The target is pyruvate synthase from Vulcanisaeta, possibly just one domain of the enzyme.

Target sequence: MSEVREIIFYGKSGDGVHAVADQLVQRLIKQGFYVISYPEYDPERRETLAKIHVRVSREPIHVRGPVMNPEIAVFFDVRLLRDNQEALGARKIIVNSPSRELVTKYVGNVNGEIISINLNELRRTGADYTTQVVNLIIDTLLNGYTR

The binder is a 126-residue nanobody. Both chains are numbered sequentially, without an antibody numbering scheme.

Starting design: QVQLVESGGGLVQAGDSLRLSCAASGRTSSLLGSGWFRQALGKEREFVAVINLIFGRTYYTDSVKGRFTISRDNAKNTVYLQMNSLKPEDTAVYYCARSRRSLLAELRSASGMDYWGQGTQVTVSS

In silico complex, binder last:
């Protein structure tokens, strides 16, 4: 049947991860996709509280439960890679980091593509960084063969 | 006011390489996307390669994938198309374009572009 695309966002309170996830969901719904989005609650790991699971499909979604093997993993803080190693199997890993060199210290043996971005620099340019990050994710989802 | 000037076109033989350049001038700070389109004689204009100028993400039409590379030089405000392993079917007028949009899906359409160059002819003989 129709393919369900799966995304996990990893972030911290106040770092903008919820705003990006919310805008992504709204824009995909407006484009006619079926979308399920929910936070994963982990009371023992407060620093990673903003773990958001998203499923997207052209057809109604009947899959239940947490995303286990995301196609796309989005890290708003490179340090979160240390404790969320399940995401390293993703086809695309988008990581907010001050530099690509720092990302390589956290990412070991991965088969997927690593896309390093610097949200602090983007914010300094005056750009609407929420929209630009959502555009990057949409491009990754809808043009999955661009890499 | 934005001006785009293409250069680097010409006549080459199959298998050769060419590098197209597109220098932009004027108020370009709001232009977040760019790309190359081509129009062969008797055909509609088609996208060739597009680039998001924010994150450097790229997308290619299938017929050029693996042979063509779009790139940019921010200091020179210039976008390039490196064309390798050229084939006769690559013969066309090549146009560069810039857009206020940064979403690759929108950049793949001519209607998603805000400014166009004059075009440069690329001719590939067998």
């Amino acid at each position: 049947m129709s393919e369900v695309r799966e995304i996990i966002f990893y972030g911290k309170s106040g770092d903008g991860v919820h705003a990006v996830a919310d805008q992504l969901v709204q824009r995909l719904i407006k484009q006619g996709f079926y979308v399920i989005s929910y936070p994963e609650y982990d009371p023992e790991r407060r620093e990673t509280l903003a773990k958001i699971h998203v499923r997207v499909s052209r057809e109604p979604i009947h899959v239940r439960g947490p995303v286990m093997n995301p196609e796309i993993a989005v890290f708003f803080d490179v340090r979160l890679l240390r404790d969320n190693q399940e995401a390293l199997g993703a086809r695309k890993i988008i990581v907010n980091s001050p530099s690509r060199e720092l990302v390589t210290k956290y990412v070991g043996n991965v088969n997927g593509e690593i896309i390093s971005i610097n949200l602090n620099e983007l914010r300094r340019t005056g750009a609407d960084y929420t929209t630009q990050v959502v555009n990057l994710i949409i491009d990754t989802l809808l043009n999955g063969y661009t890499r | 006011q934005v001006q785009l000037v293409e250069s680097g076109g010409g006549l080459v033989q199959a298998g050769d390489s060419l590098r197209l350049s597109c220098a932009a001038s004027g108020r370009t700070s709001s232009l977040l996307g760019s790309g190359w389109f081509r129009q062969a004689l008797g055909k509609e204009r088609e996208f060739v390669a597009v680039i998001n100028l924010i994150f450097g993400r790229t997308y290619y039409t299938d017929s050029v994938k693996g042979r063509f590379t779009i790139s940019r030089d921010n200091a020179k405000n210039t976008v390039y198309l490196q064309m390798n392993s050229l084939k006769p079917e690559d013969t066309a007028v090549y146009y560069c374009a810039r857009s206020r949009r940064s979403l690759l899906a929108e950049l793949r359409s001519a209607s998603g572009m805000d400014y166009w160059g004059q075009g440069t002819q690329v001719t590939v003989s067998s």

The site is mostly helical, including target Leu122 and the stretch from Gln132 to Asn143, with Ile115 and Ile117 on an adjacent strand. The nanobody meets it with CDR2 and CDR3. Every structure and outcome here is computed, and none is measured. Each mutant is made from the best design so far, the incumbent, and compared with it.

## Mutant 1: L104M

L104M, in CDR3, is predicted to destabilize the complex. Binder Leu104 lies against target Asp139 and hydrogen-bonds to it through the backbone. The methionine mutant has no reliable placement on the target, perhaps because a more flexible chain supports the loop less well. The starting design stays.

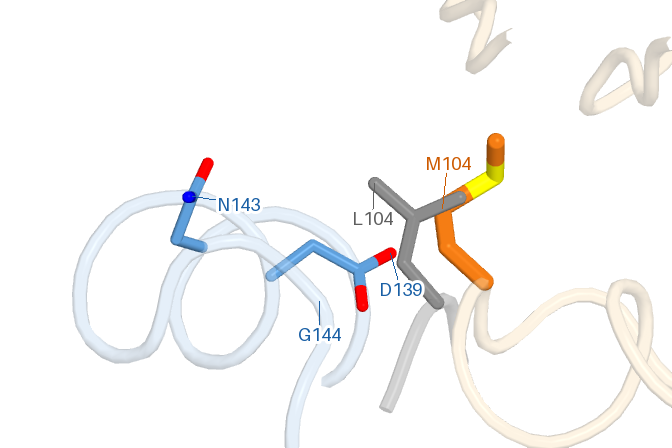
L104M near target Asp139, Asn143 and Gly144, with the old side chain gray, the new one orange and target residues blue. These views use one predicted model apiece and draw its polar contacts as dashes; only those that persist from model to model count as bonds in the text.

## Mutant 2: G56A, L103V

With G56A in CDR2 and L103V in CDR3, the mutant comes out far behind in the prediction. Binder Gly56 has no steady contact, while Leu103 rests on target Asn135, Ile138 and Asp139. No dependable pose emerges. Valine may be too short, or the CDR2 turn may need glycine; the pair cannot separate these possibilities.

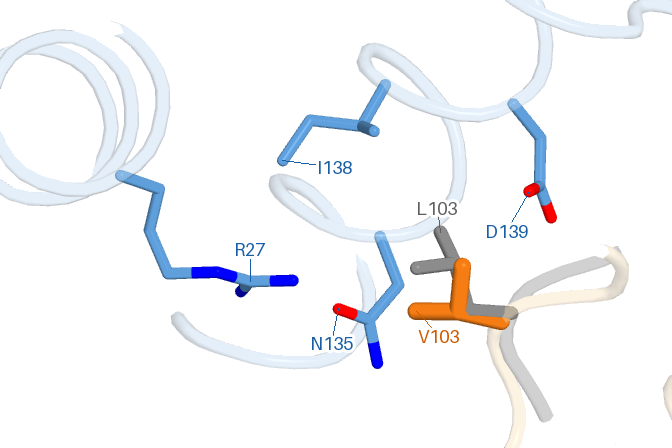
L103V with target Arg27, Asn135, Ile138 and Asp139.

## Mutant 3: F55Y

The CDR2 edit F55Y is predicted to weaken binding. Binder Phe55 sits among target Ile117, Leu122, Gln132 and Leu136, a largely nonpolar patch. With tyrosine the docking is uncertain, plausibly because the added hydroxyl lacks room or a hydrogen-bond partner.

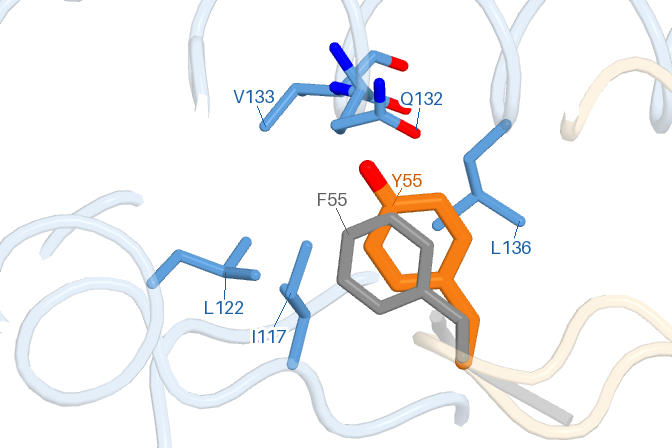
F55Y among target Ile117, Leu122, Gln132, Val133 and Leu136.

## Mutant 4: I54A

I54A, next door in CDR2, is predicted to destabilize the complex greatly. Binder Ile54 only grazes target Leu122 and Gln132, yet the alanine mutant finds no convincing pose. Such light contacts do not explain a loss this large.

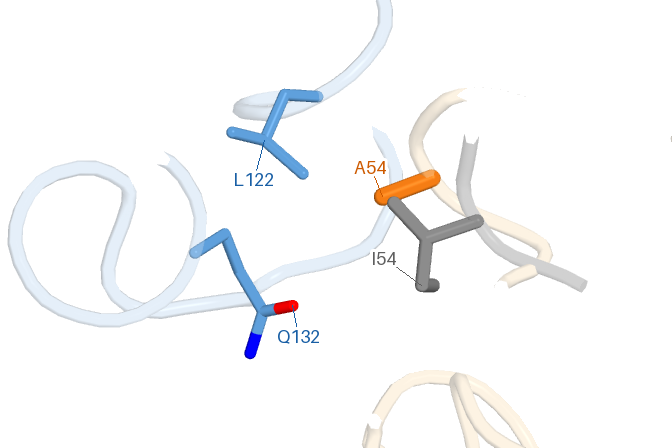
I54A beside target Leu122 and Gln132.

## Mutant 5: R57N

R57N, also in CDR2, comes out far ahead in the prediction and becomes the incumbent. Binder Arg57 forms a salt bridge with target Glu113 and touches Ile115 and Leu136, but it also brings positive charge close to Lys92. Asn57 keeps only the Leu136 contact. Relief from that repulsion, with a more compact side chain, seems worth more than the salt bridge.

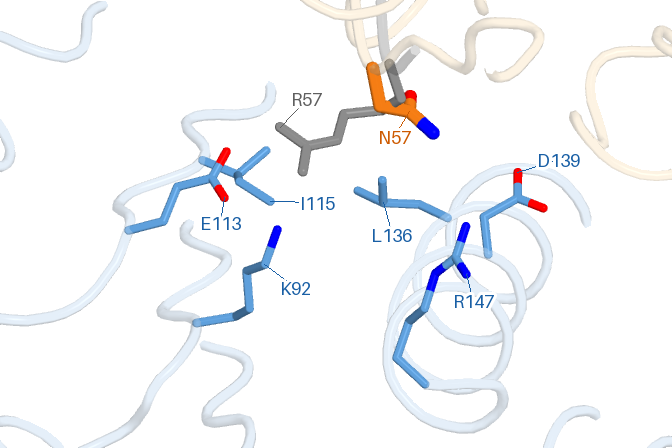
R57N with target Lys92, Glu113, Ile115, Leu136, Asp139 and Arg147.

## Mutant 6: F55L

F55L is predicted to weaken binding. In the incumbent, binder Phe55 touches target Ile117, Gln132 and Leu136; leucine reaches only Gln132. New hydrogen bonds, from binder Asn52 to Gln132 and from the Ala105 backbone to Asp139, do not compensate. The patch appears to need the ring's reach as well as its nonpolar character.

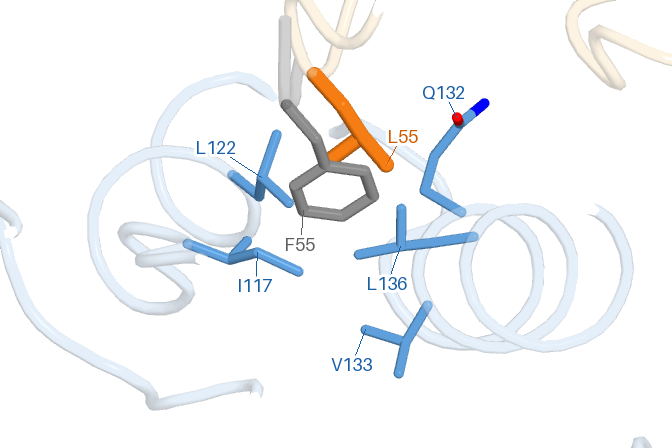
F55L among target Ile117, Leu122, Gln132, Val133 and Leu136.

## Mutant 7: L104F

L104F is predicted to stabilize the complex and is carried forward. Like leucine, binder Phe104 leans on target Asp139 and keeps the backbone hydrogen bond to it. Elsewhere, binder Leu32 now meets target Thr125. The unchanged local contacts explain little, though a rigid ring may brace the loop in a way that methionine cannot.

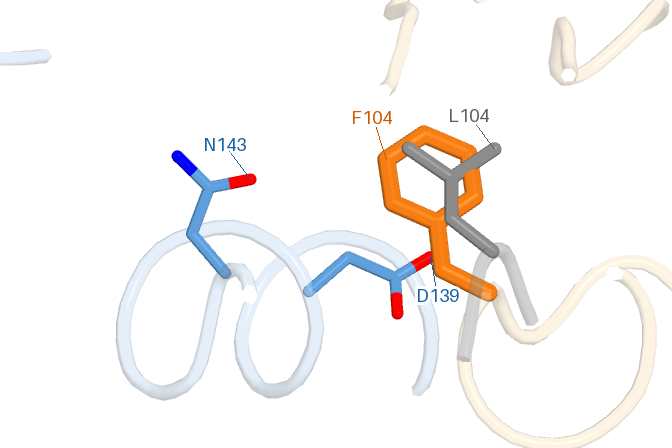
L104F beside target Asp139 and Asn143.

## Mutant 8: I54L

I54L leaves predicted binding about the same, and the incumbent stays. Binder Ile54 now rests against target Leu122 and Gln132, and its isomer leucine does likewise. The contact between binder Leu32 and target Thr125 disappears at no evident cost.

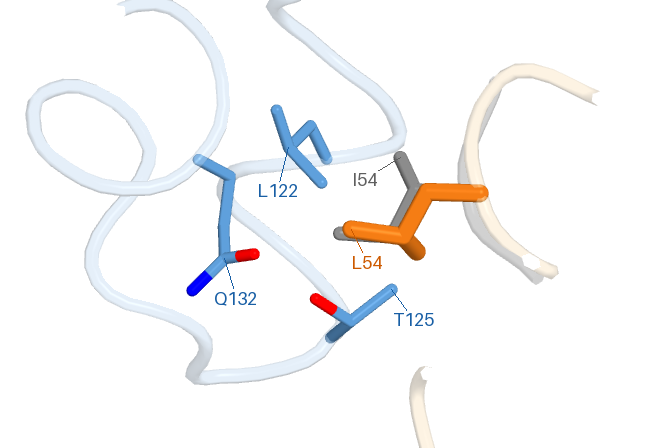
I54L with target Leu122, Thr125 and Gln132.

## Mutant 9: Y59R

The CDR2 edit Y59R is predicted to weaken binding sharply. Binder Tyr59 lies over target Asn143 and Gly144. Arginine touches Asn143 and Tyr145, hydrogen-bonding to the former's backbone and to the latter, while binder Ala105 gains a backbone hydrogen bond with Gly144. These additions do not account for the drop. Losing a flat aromatic face may matter more than gaining exposed polar contacts.

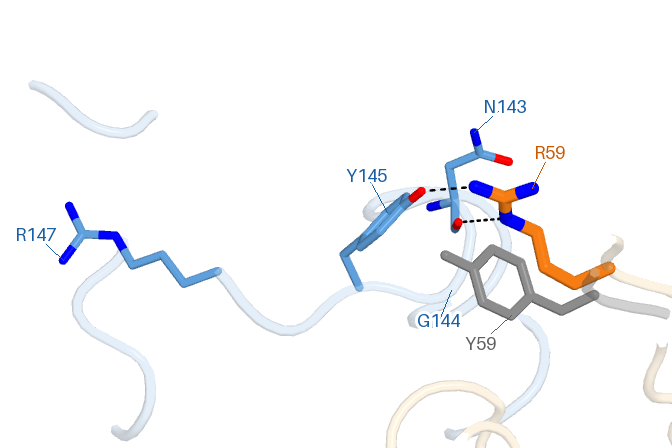
Y59R near target Asn143, Gly144, Tyr145 and Arg147.

## Mutant 10: Y59W, S102D, A105L

Combining Y59W in CDR2 with S102D and A105L in CDR3 puts the mutant far behind in the prediction. In the incumbent, binder Tyr59 covers target Asn143 and Gly144, Ser102 hydrogen-bonds to Gln132 and Asn135, and Ala105 just brushes Asp139. The mutant cannot be placed reliably. All three side chains grow, so crowding is possible, but no single edit can be blamed.

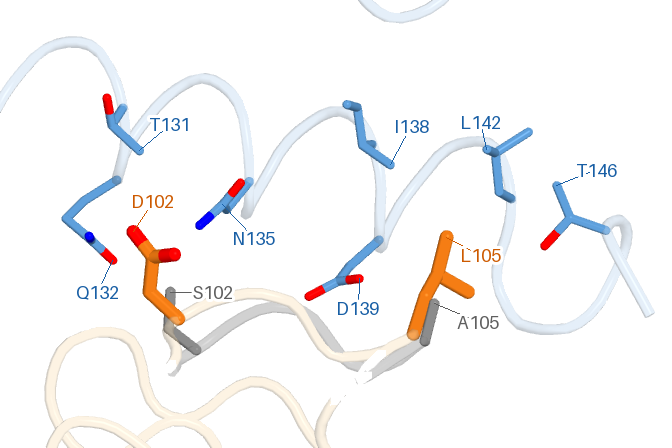
S102D and A105L laid onto the earlier design's pose, with target Thr131, Gln132, Asn135, Ile138, Asp139, Leu142 and Thr146.

## Mutant 11: N57Q, S102N, A105L

Together, N57Q, S102N and A105L are predicted to destabilize the complex severely. Binder Gln57 keeps target Leu136 and adds a hydrogen bond to Thr140. Asn102 retains serine's bond to Asn135 but not the one to Gln132, and Leu105 only skims Asp139 and Gly144. Binder Phe55 gains Leu122, while Ile54 leaves Leu122 and Gln132, and Leu32 leaves Thr125. The edits may unsettle both loops, but their effects are entangled.

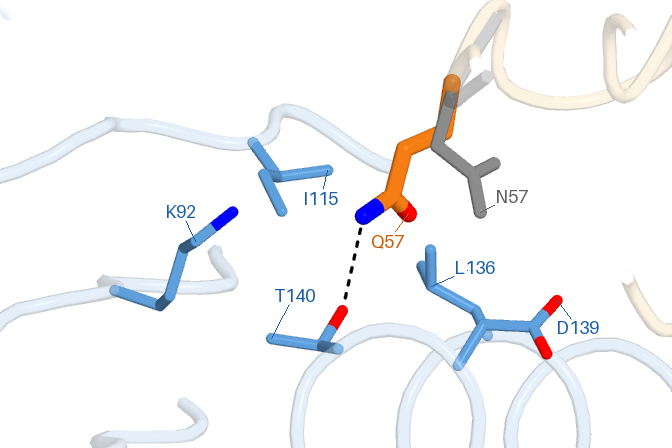
N57Q with target Lys92, Ile115, Leu136, Asp139 and Thr140.

## Mutant 12: I54S

I54S comes out about level in the prediction and is not kept. Serine gives up isoleucine's contact with target Leu122 and only grazes Gln132. Binder Phe55 picks up Leu122, Leu32 moves from Thr125 to Gln132, and Ser102 loses its hydrogen bond to Gln132. Neighbors seem able to fill in, so bulk at position 54 is not essential here. Alanine's large loss, in a different background, remains unexplained.

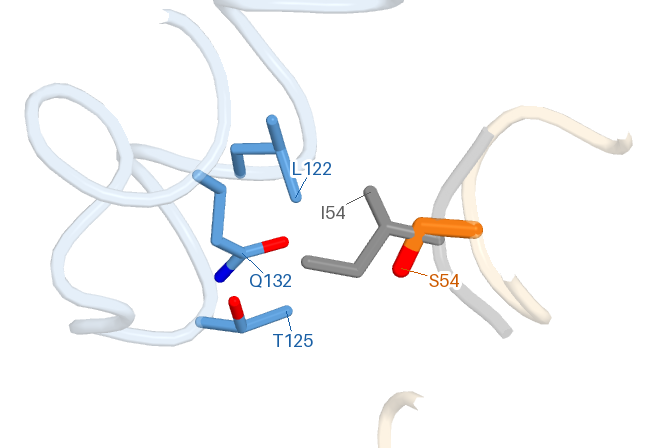
I54S with target Leu122, Thr125 and Gln132.

## Mutant 13: Y59W, F104L, A105L

The set Y59W, F104L and A105L is predicted to strengthen binding and becomes the incumbent. The pose shifts. Where binder Tyr59 met target Asn143 and Gly144, Trp59 spreads across Asp139, Leu142, Asn143 and Thr146 and hydrogen-bonds to Asn143. The restored Leu104 holds Asp139 as phenylalanine did, and the Leu105 backbone now bonds to it too. The Thr58 backbone gains a bond to Asn143, while Leu32 loses Thr125.

The broad indole plausibly suits this helix end, although the credit belongs to the set. Y59W and A105L also appear in mutant 10, so their value seems to depend on the residues around them.

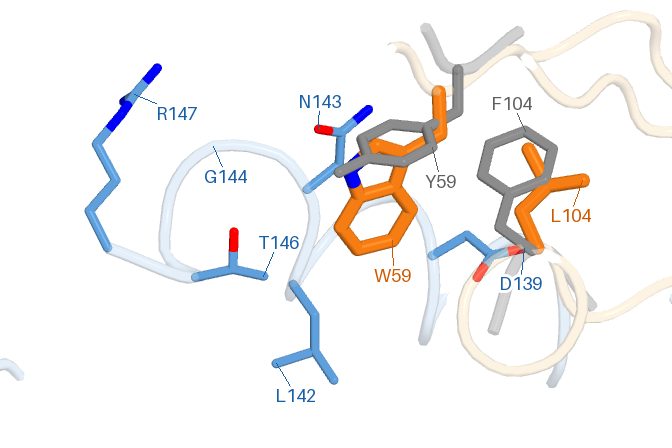
Y59W and F104L with target Asp139, Leu142, Asn143, Gly144, Thr146 and Arg147.

## Mutant 14: S102D, L103F

With S102D and L103F in CDR3, the mutant comes out ahead in the prediction, and both edits are kept. Binder Asp102 drops serine's hydrogen bond to target Gln132 but both bonds to Asn135 and presses against it. Phe103 extends leucine's coverage of Asn135 and Ile138 to Asp139. A carboxylate is a good acceptor for an amide, and a ring can cover more of the helix face, but neither edit is tested alone.

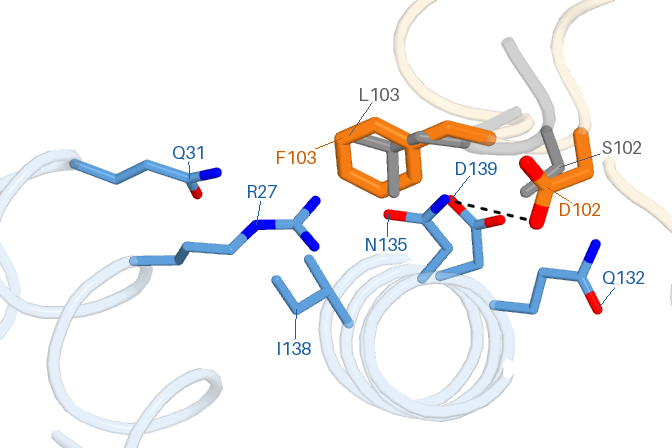
L103F and S102D with target Arg27, Gln31, Gln132, Asn135, Ile138 and Asp139.

## Mutant 15: F55R, F103G

F55R with F103G is predicted to weaken binding drastically, and no trustworthy pose results. Binder Phe55 fills the patch of target Ile117, Leu122, Gln132 and Leu136, while Phe103 covers Asn135, Ile138 and Asp139. One edit would put a charge on a greasy surface and the other removes a side chain entirely. Either could be enough.

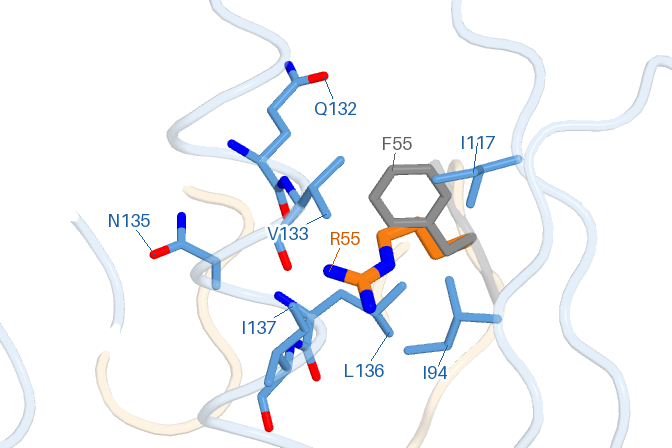
F55R laid onto the earlier design's pose, with target Ile94, Ile117, Gln132, Val133, Asn135, Leu136 and Ile137.

## Mutant 16: F55Y

In this background, F55Y comes out far behind in the prediction. The nanobody adopts a different pose, with Tyr55 against target Gln85 and Glu86 instead of Ile117, Leu122, Gln132 and Leu136. As in mutant 3, the original patch seems unable to accommodate the hydroxyl.

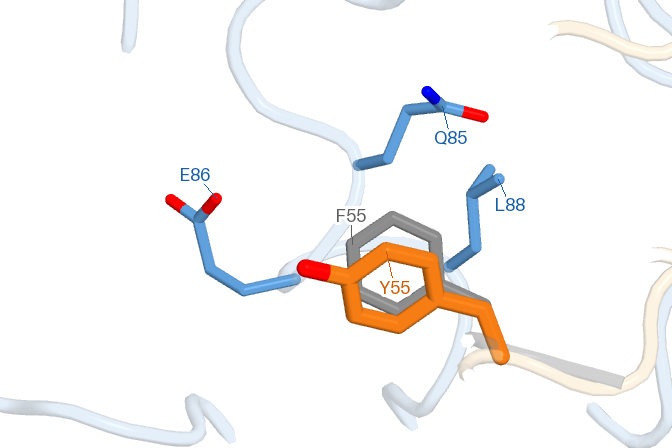
F55Y with target Gln85, Glu86 and Leu88, the old binder laid onto the new pose.

## Mutant 17: F55W, F103S, L105R

F55W, F103S and L105R are jointly predicted to destabilize the complex by a wide margin. Both binder phenylalanines are replaced, as is Leu105, which by now touches target Leu142 besides bonding to Asp139 through its backbone. The mutant's placement is unresolved. Tryptophan may be too large, serine too small or arginine too polar; the combination does not tell which.

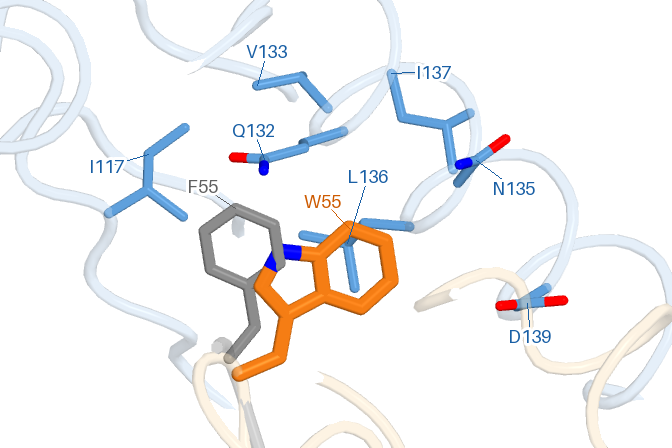
F55W laid onto the earlier design's pose, with target Ile117, Gln132, Val133, Asn135, Leu136, Ile137 and Asp139.

## Mutant 18: N57G

N57G is predicted to weaken binding greatly, so the incumbent stays. Binder Asn57 rests on target Leu136, and with glycine no credible pose remains. Removing arginine's charge is apparently not enough. A side chain may be needed to cover Leu136, or a second glycine beside Gly56 may loosen CDR2.

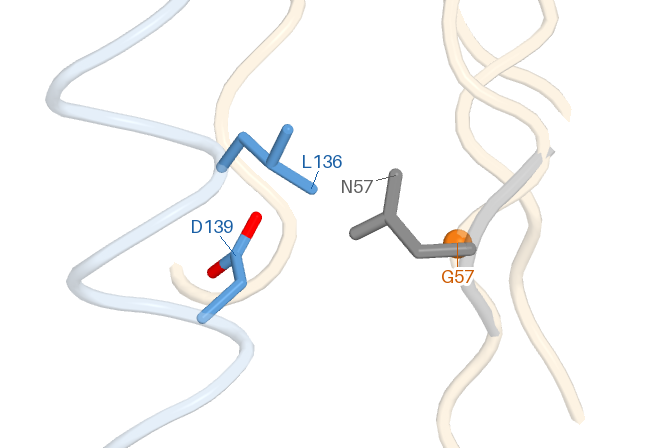
N57G laid onto the earlier design's pose, with target Leu136 and Asp139.

## The resulting design

The best design overall is mutant 14, which carries R57N, Y59W, S102D, L103F and A105L, with position 104 back at leucine. It comes out far ahead of the start in the prediction, and its interface is modelled with confidence.

Final sequence: QVQLVESGGGLVQAGDSLRLSCAASGRTSSLLGSGWFRQALGKEREFVAVINLIFGNTWYTDSVKGRFTISRDNAKNTVYLQMNSLKPEDTAVYYCARSRRDFLLELRSASGMDYWGQGTQVTVSS

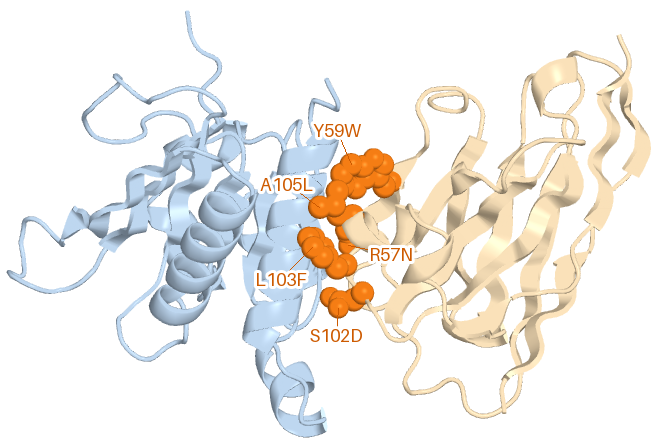
The whole final complex, with the target pale blue, the binder pale orange and side chains that differ from the start as orange spheres.

## What this target wants

In CDR2, the predictions favor phenylalanine at binder position 55, against target Ile117, Leu122, Gln132 and Leu136. They favor a compact, neutral asparagine at 57 over Leu136, and an aromatic residue at 59 by Asn143. Tryptophan serves there in the best combination, alongside a backbone hydrogen bond from Thr58. Position 54 is more tolerant, accepting leucine or serine, though alanine fares poorly in the starting design.

In CDR3, they favor Asp102 bonded to target Asn135, paired with Phe103 across Asn135, Ile138 and Asp139. The backbones of positions 104 and 105 hydrogen-bond to Asp139, with leucine or phenylalanine suiting 104, depending on context, and Leu105 reaching Leu142.

The predictions argue against tyrosine or leucine at 55, arginine or glycine at 57, arginine at 59 and methionine at 104. Every mutant that shrinks position 103 also falls far behind, though always with other edits. Positive charge near target Lys92 looks costly, and binder framework Lys65 still lies near target Arg147, a possible repulsion left untested. Overall, the modelled complex rewards well-fitted nonpolar surfaces, and added hydrogen bonds do not make up for losing them.